The target was a plasmid stabilization protein from Coriobacteriales. Its site combined a face of beta strands, bearing both acidic and nonpolar side chains, with the start of a helix, a proline-rich loop and the aromatic C-terminal tail.

Target sequence: MAYAVELTEYAESFLLDNVTSERVLERIERSVEMLAEYPEAGPSYNPDYAAARPPFPCRYLPLSDTPFTLYYLTDDEAQLVTVFDIEWTAGDPRARFTFV

Starting design, a 93-residue minibinder: MSEKEKKRELFSEFFEKLEEYMEEGDEENVEELIEFLIEKIRKFEGEEELADMLLGAFNTYFPRGKEEGYSAETTYKTLKRYLEALYYRFAKR

Folding the sequences together gives this model.
């Protein structure tokens, strides 16, 4: 069965603040739908720097043809994917998951 | 009240109090509130991993925010993005 996919308020705000192209929004929507069918499509996120690590294990999915990467959790028992962060793929990894 | 409804109510009350304490700048009560939430979550069967993830997020940001001179508001905003993710997992089960 397909997983439910939810975006947190933070992830939704990122989209509203940073994505103005309809084409990019459609690409993001299709990728989110794909995560519903393939929740393990993104590899585990294991950065070399401690400051770049999120506070819990997560997965990431760089979105082809866009400048963005999704960061998400899976829960097989709840059949849920939670996209908790979206970031610029080319951004400094040391600035991710640190103080706002 | 069902177990799922109890979980949702726990988080809803927690977020309301947390927002209130952060507006008042009451950092000491924020720490106590987070510790209380972790303790409550651990009482639900099968939620030990979620409680550990919440503790990890708290330990990653709260003590470091104090040491590095970040305001309680900044530390809370940083934590909130992860608390929301954990809420969805907890409340959706």
């Amino acid at each position: 069965m397909a997983y439910a996919v939810e975006l947190t308020e933070y992830a939704e705000s990122f989209l509203l603040d940073n994505v103005t192209s309809e084409r990019v929004l459609e690409r993001i929507e299709r990728s989110v739908e794909m995560l519903a069918e393939y929740p393990e499509a993104g590899p585990s996120y294991n950065p070399d720097y401690a400051a770049a690590r999120p506070p819990f294990p997560c997965r990431y999915l760089p979105l082809s043809d866009t400048p963005f990467t999704l960061y998400y959790l899976t829960d097989d028992e709840a059949q849920l994917v939670t996209v908790f962060d979206i970031e610029w793929t080319a951004g400094d990894p040391r600035a991710r998951f640190t103080f706002v | 009240m069902s177990e799922k409804e109890k979980k949702r109510e726990l988080f809803s009350e927690f977020f309301e109090k947390l927002e209130e304490y952060m507006e008042e700048g009451d950092e000491e009560n924020v720490e106590e509130l987070i510790e209380f939430l972790i303790e409550k979550i651990r009482k639900f069967e099968g939620e030990e991993e979620l409680a550990d993830m919440l503790l990890g997020a708290f330990n990653t940001y709260f003590p470091r925010g104090k040491e590095e001179g970040y305001s309680a508001e900044t530390t809370y905003k940083t934590l909130k993005r992860y608390l929301e993710a954990l809420y969805y997992r907890f409340a959706k089960r």

All structures and binding effects described here were computed, and none is an experimental finding.

At the outset, binder helix 3 lay against the target's Pro55, Phe56 and tail. Helix 4 reached from that tail across the strands, and the binder ended in basic residues paired with target Glu6, Asp75 and Glu77. Each step applied one or two changes to the template, meaning the best design up to that point.

The first step was T60K, in helix 3, where the threonine only grazed target Pro55. One would expect this variant to bind more tightly than the starting design. The lysine rested against Pro55 and donated a hydrogen bond to the backbone of target Arg53, although binder Arg81 lost its bond to the backbone of target Thr98. The longer side chain probably helped by reaching a carbonyl that threonine could not. T60K entered the template.

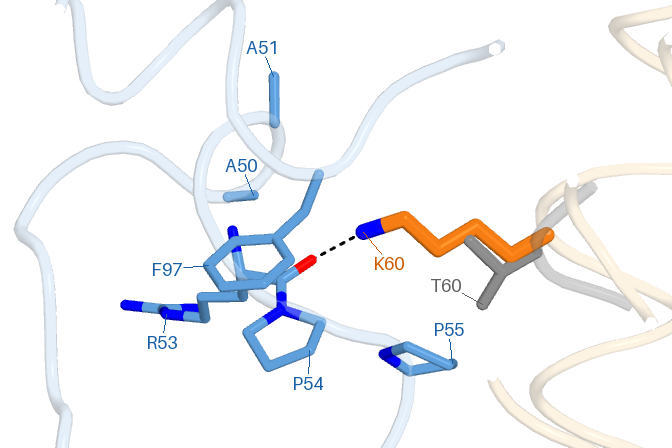
T60K near target Arg53, Pro54 and Pro55, with the old side chain gray, the new one orange and target residues blue. Throughout, dashed lines are the polar contacts of just the one model drawn; a bond that most other predictions lack is treated as absent in the text.

Next, K92I replaced a lysine near the binder's end that formed a salt bridge with target Glu6 and touched target Leu80. The predicted consequence was weakened binding. The variant could not be placed reliably on the target, so its contacts were unknown, but losing a charge suited to this acidic patch was a plausible cause. Lys92 stayed.

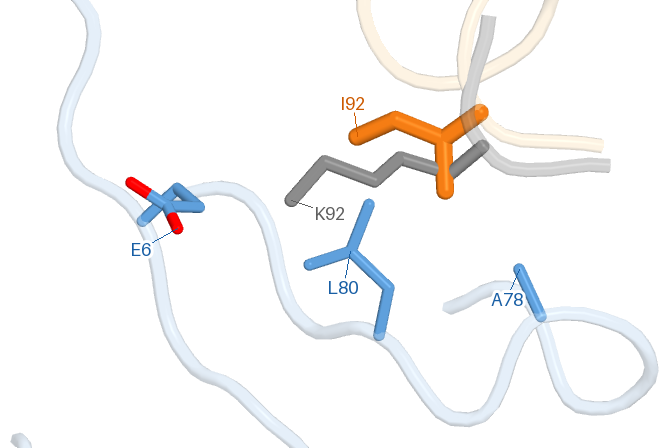
K92I beside target Glu6, Ala78 and Leu80.

In S12E+Y88I, the helix 1 serine had no lasting target contact, while the helix 4 tyrosine lay across target Glu6, Thr8 and Thr82. By prediction, this binder should bind more avidly than the template. Ile88 met the same three residues, Glu12 stayed out of the interface, and binder Arg93 lost its salt bridge to target Glu77. A compact branched side chain may have fitted the two threonines better, though neither change was tested alone. Both were carried forward.

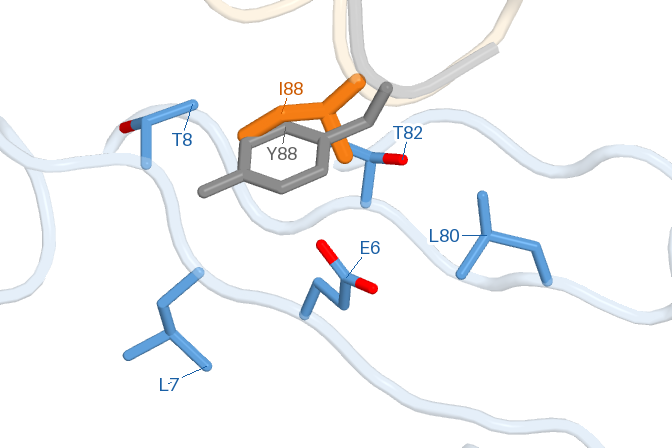
Y88I among target Glu6, Thr8 and Thr82.

A85T+L86Q altered neighbours in helix 4, the alanine sitting against target Phe84 and the leucine against target Phe56. The pair was computed to hurt binding severely. No dependable arrangement of the complex emerged. Both changes brought polar groups to positions facing aromatic rings, where shedding water would probably go uncompensated, and threonine also added bulk. Neither was kept.

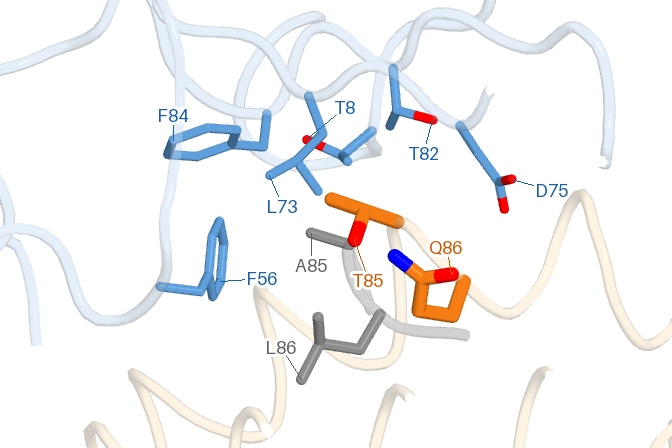
A85T+L86Q with target Phe56, Leu73 and Phe84.

G65I+R89F replaced a helix 3 glycine that brushed target Phe99 and a helix 4 arginine that touched target Leu73 and Asp75 and hydrogen-bonded to the target backbone at Thr74. One would expect weaker binding than with the template. Ile65 settled against Phe99, and Phe89 touched all three of the arginine's partners without the hydrogen bond. Other contacts shifted, including new salt bridges from binder Lys80 and Arg81 to target Glu9 and Glu87, respectively. Losing a charged hydrogen-bond donor beside Asp75 may have outweighed those gains, but the two changes were not separated. The template stood.

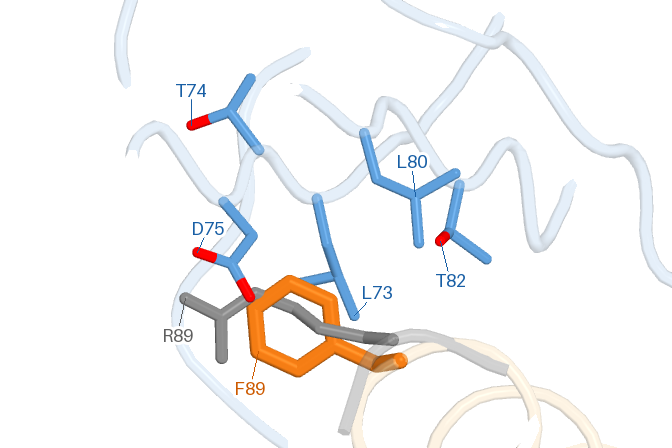
R89F against target Leu73, Thr74 and Asp75.

The following step was A57I+T78N. The helix 3 alanine touched target Pro55, and the helix 4 threonine touched target Phe99 and hydrogen-bonded to the backbone of target Val100. The modelled consequence was strengthened binding. Ile57 covered both Pro55 and target Phe56, while Asn78 kept the Phe99 contact without the bond. Contacts along the target's tail rearranged, with binder Tyr61 losing packing and binder Tyr70, Thr74 and Lys77 gaining some. Fuller coverage of the nonpolar loop, the resettled tail, or both could have been responsible. Both changes joined the template.

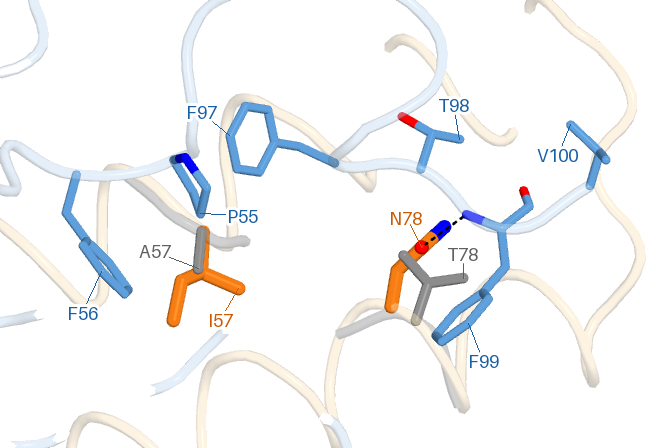
A57I+T78N with target Pro55, Phe56 and the tail from Phe97 to Val100.

R89M+R93I exchanged two arginines at the binder's end. Arg89 lay along target Leu73 to Asp75, bonding to the Thr74 backbone and pairing with Asp75; Arg93 paired with target Glu6 and touched target Leu80. This binder was predicted to bind far less avidly than the template. Met89 and Ile93 preserved the packing but made none of the polar bonds, which suggested that nonpolar contact could not substitute for charge on these acidic strands. Both arginines were retained.

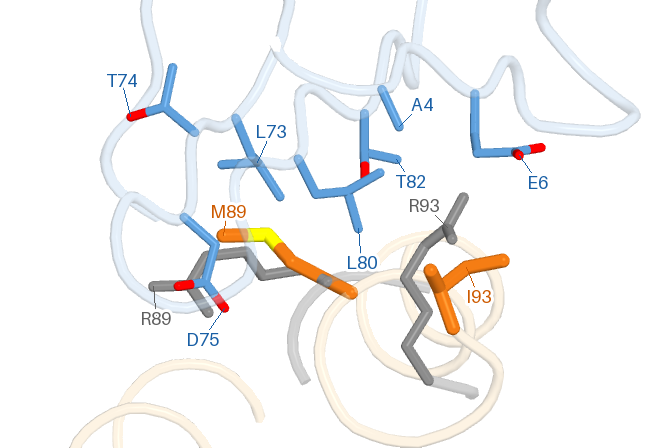
R89M+R93I near target Glu6, Leu73, Asp75 and Leu80.

Y70W fell in the loop between helices 3 and 4, where the tyrosine leaned on target Thr98. In the calculations, the change helped binding. Tryptophan kept that contact and extended to target Val100. Binder Tyr61 and Arg64 also came against Thr98, and binder Lys60 against target Pro54. The larger ring probably gave the tail a broader surface to settle on. Trp70 was adopted.

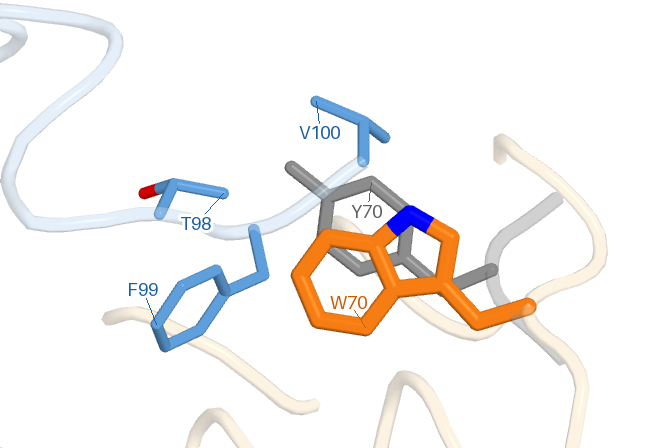
Y70W beside target Thr98, Phe99 and Val100.

E68M+W70Y changed a helix 3 glutamate in glancing contact with target Val100, along with the tryptophan that touched target Thr98 and Val100. One would expect this variant to hold the target more weakly than the template. Met68 found no stable partner, Tyr70 only skimmed target Phe99, and binder Arg64 lost its packing against Thr98. Given the preceding step, the smaller ring was a likely cause, with the methionine's share unknown. Both changes were dropped.

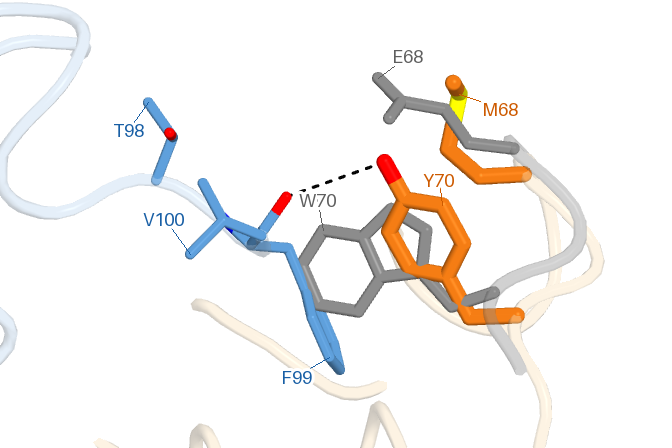
E68M+W70Y with target Thr98, Phe99 and Val100.

L86N replaced only the helix 4 leucine that faced target Phe56. The computed consequence was greatly weakened binding, and no trustworthy binding geometry was found. Asparagine is polar and a poorer helix former than leucine. Together with A85T+L86Q, the result suggested that Phe56 needed a nonpolar partner here. Leu86 remained.

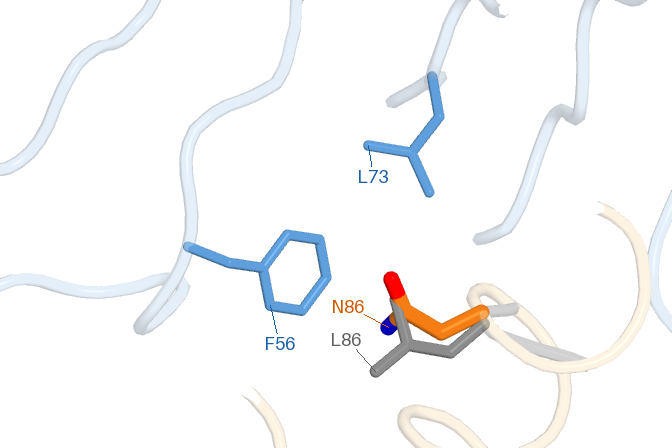
L86N next to target Phe56 and Leu73.

E47D shortened an acidic residue in the loop between helices 2 and 3, which made no persistent contact with the target. According to the modelling, this binder should bind more avidly than the template. Asp47 made no such contact either, and binder Lys60 lost its packing against target Pro54, so the contacts did not explain the gain. Aspartate often suits turns and helix ends, making an effect on the binder's own fold possible. The change was carried forward.

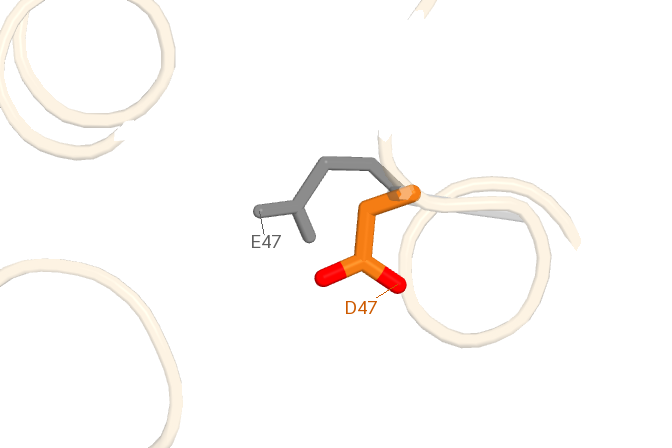
E47D in a binder loop, with no target residue near enough to draw.

F36D+K66R involved a phenylalanine in helix 2 and a lysine in helix 3, neither steadily engaged with the target. Together, the changes were predicted to hurt binding. The new residues also stayed out of the interface, which offered no explanation, although replacing an aromatic ring with a charge might have disturbed the binder's internal packing. The template was unchanged.

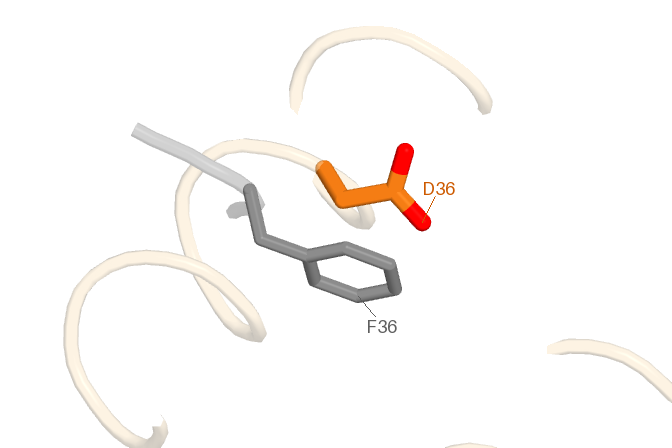
F36D in binder helix 2, with no target residue in drawing range.

K66R was then made alone, on the same lysine outside the interface. One would expect this variant to bind about as tightly as the template. Arginine conserved the charge and gained no target contact, which pointed to F36D as the likelier source of the previous loss. The template kept Lys66.

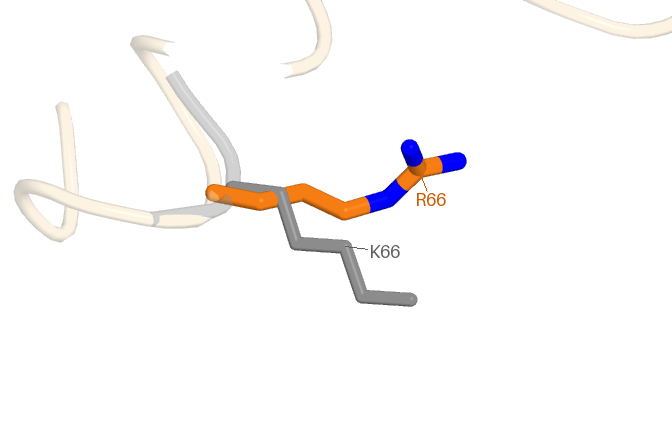
K66R in binder helix 3, with no target residue close enough to show.

G25N gave a side chain to a glycine in the loop between helices 1 and 2, which had no regular target partner. Its predicted consequence was weaker binding. Asn25 had no partner either, so any cause lay beyond the contacts, perhaps in a turn better served by glycine's flexibility. Gly25 was kept.

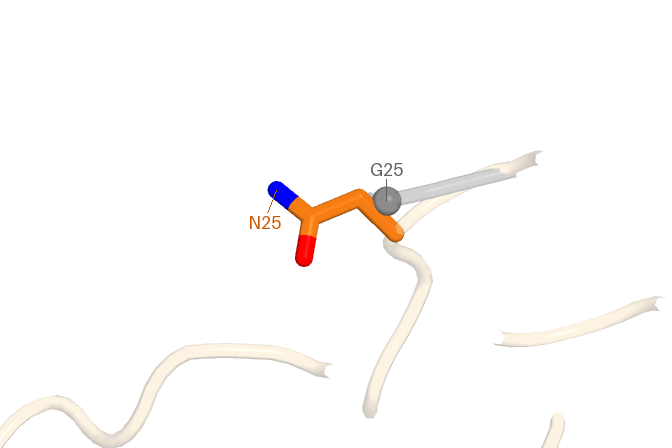
G25N in a binder loop, too far from the target for its residues to appear.

P63T replaced a helix 3 proline that had no sustained contact with the target. The resulting binder was expected to bind less avidly than the template. Thr63 likewise made none, leaving the loss unexplained at the interface. Proline may have shaped the stretch that presented binder Tyr61 and Arg64 to the target's tail. The change was set aside.

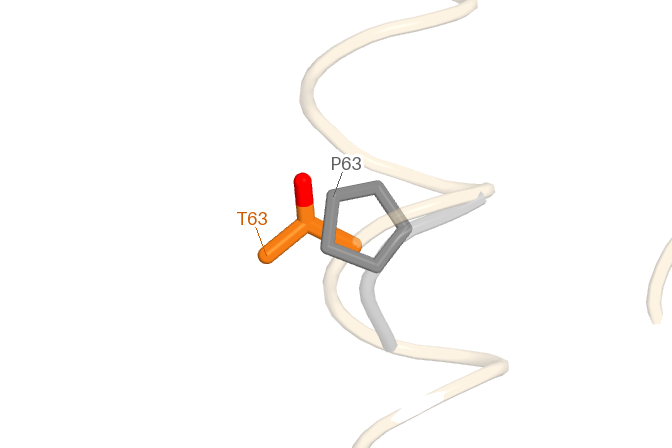
P63T in binder helix 3, with no target residue near enough to include.

I57V trimmed one carbon from the helix 3 isoleucine spanning target Pro55 and Phe56. The change hurt modelled binding. Valine still touched both residues, while binder Asn78 lost contact with target Thr98. The smaller side chain probably filled the space less completely, consistent with a contribution from isoleucine in A57I+T78N. Ile57 stayed.

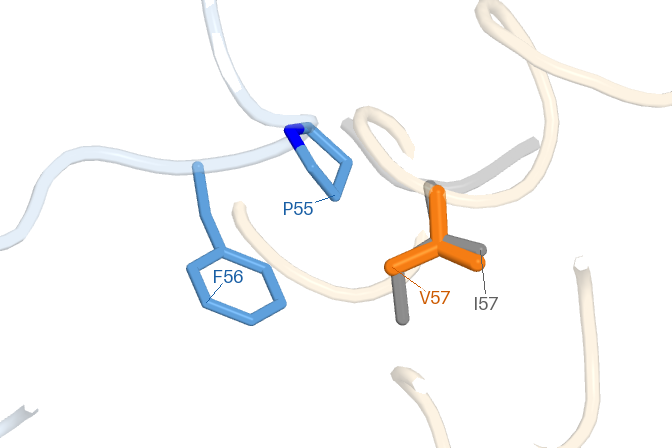
I57V against target Pro55 and Phe56.

E84R reversed the charge of a helix 4 glutamate that touched target Thr8 and Glu9 and hydrogen-bonded to the Glu9 backbone, while lying near that residue's negative charge. One would expect this variant to bind far more weakly than the template. Arg84 held no steady contact. Elsewhere, binder Tyr61 lost its packing against target Pro55 and its bond to the backbone of target Phe97, and binder Met53 traded target Leu73 for Pro57. The glutamate's ability to accept a backbone hydrogen bond, which an arginine side chain lacks, apparently mattered more than the nearby repulsion. Glu84 was retained.

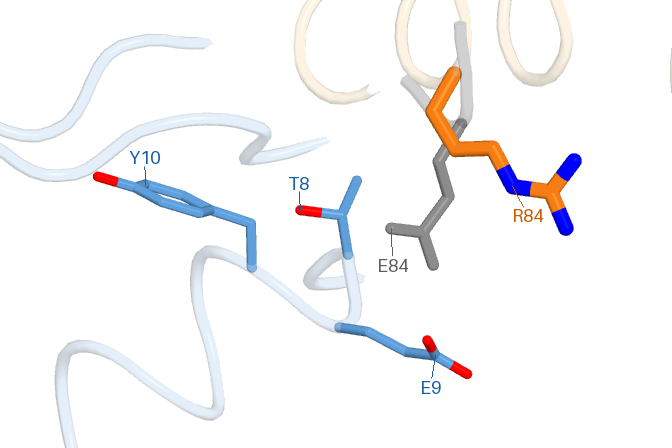
E84R beside target Thr8, Glu9 and Tyr10.

The best design overall was the template reached with E47D, carrying S12E+E47D+A57I+T60K+Y70W+T78N+Y88I. It was predicted to bind far better than the starting design, and its interface was modelled with confidence.

Final sequence: MSEKEKKRELFEEFFEKLEEYMEEGDEENVEELIEFLIEKIRKFEGDEELADMLLGIFNKYFPRGKEEGWSAETTYKNLKRYLEALYIRFAKR

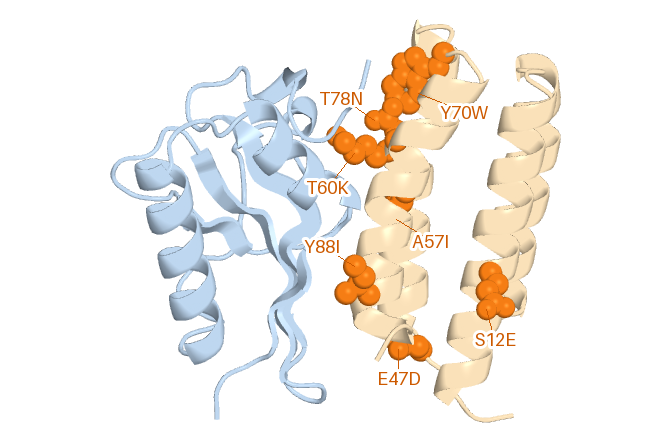
The whole final complex, with the target pale blue, the binder pale orange and side chains that differ from the start as orange spheres.

The predictions favored a nonpolar centre over target Pro55, Phe56 and Phe84, supplied by binder Met53, Ile57, Tyr82, Ala85 and Leu86. Isoleucine did better than valine at binder position 57, and both variants with a polar residue at 86 fared very poorly. Beside this centre, the target's loop suited a long hydrogen-bond donor at binder position 60, and its tail suited a large aromatic at 70, accompanied by binder Tyr61, Arg64 and Asn78. Isoleucine at 88 and asparagine at 78 were supported only as parts of paired changes.

Across the acidic strands, the predictions favored positive charge, with binder Arg89 facing target Asp75 and binder Lys92 and Arg93 facing target Glu6. Binder Arg81 also paired with target Asp85 but was never varied. Binder position 84 was the exception, where glutamate bonded to the backbone of target Glu9 was strongly preferred to arginine. The changes to avoid were that charge reversal, polar groups in the centre and nonpolar replacements for the terminal basic residues. Away from the interface, the predictions also favored binder Asp47 and keeping Gly25, Pro63 and probably Phe36.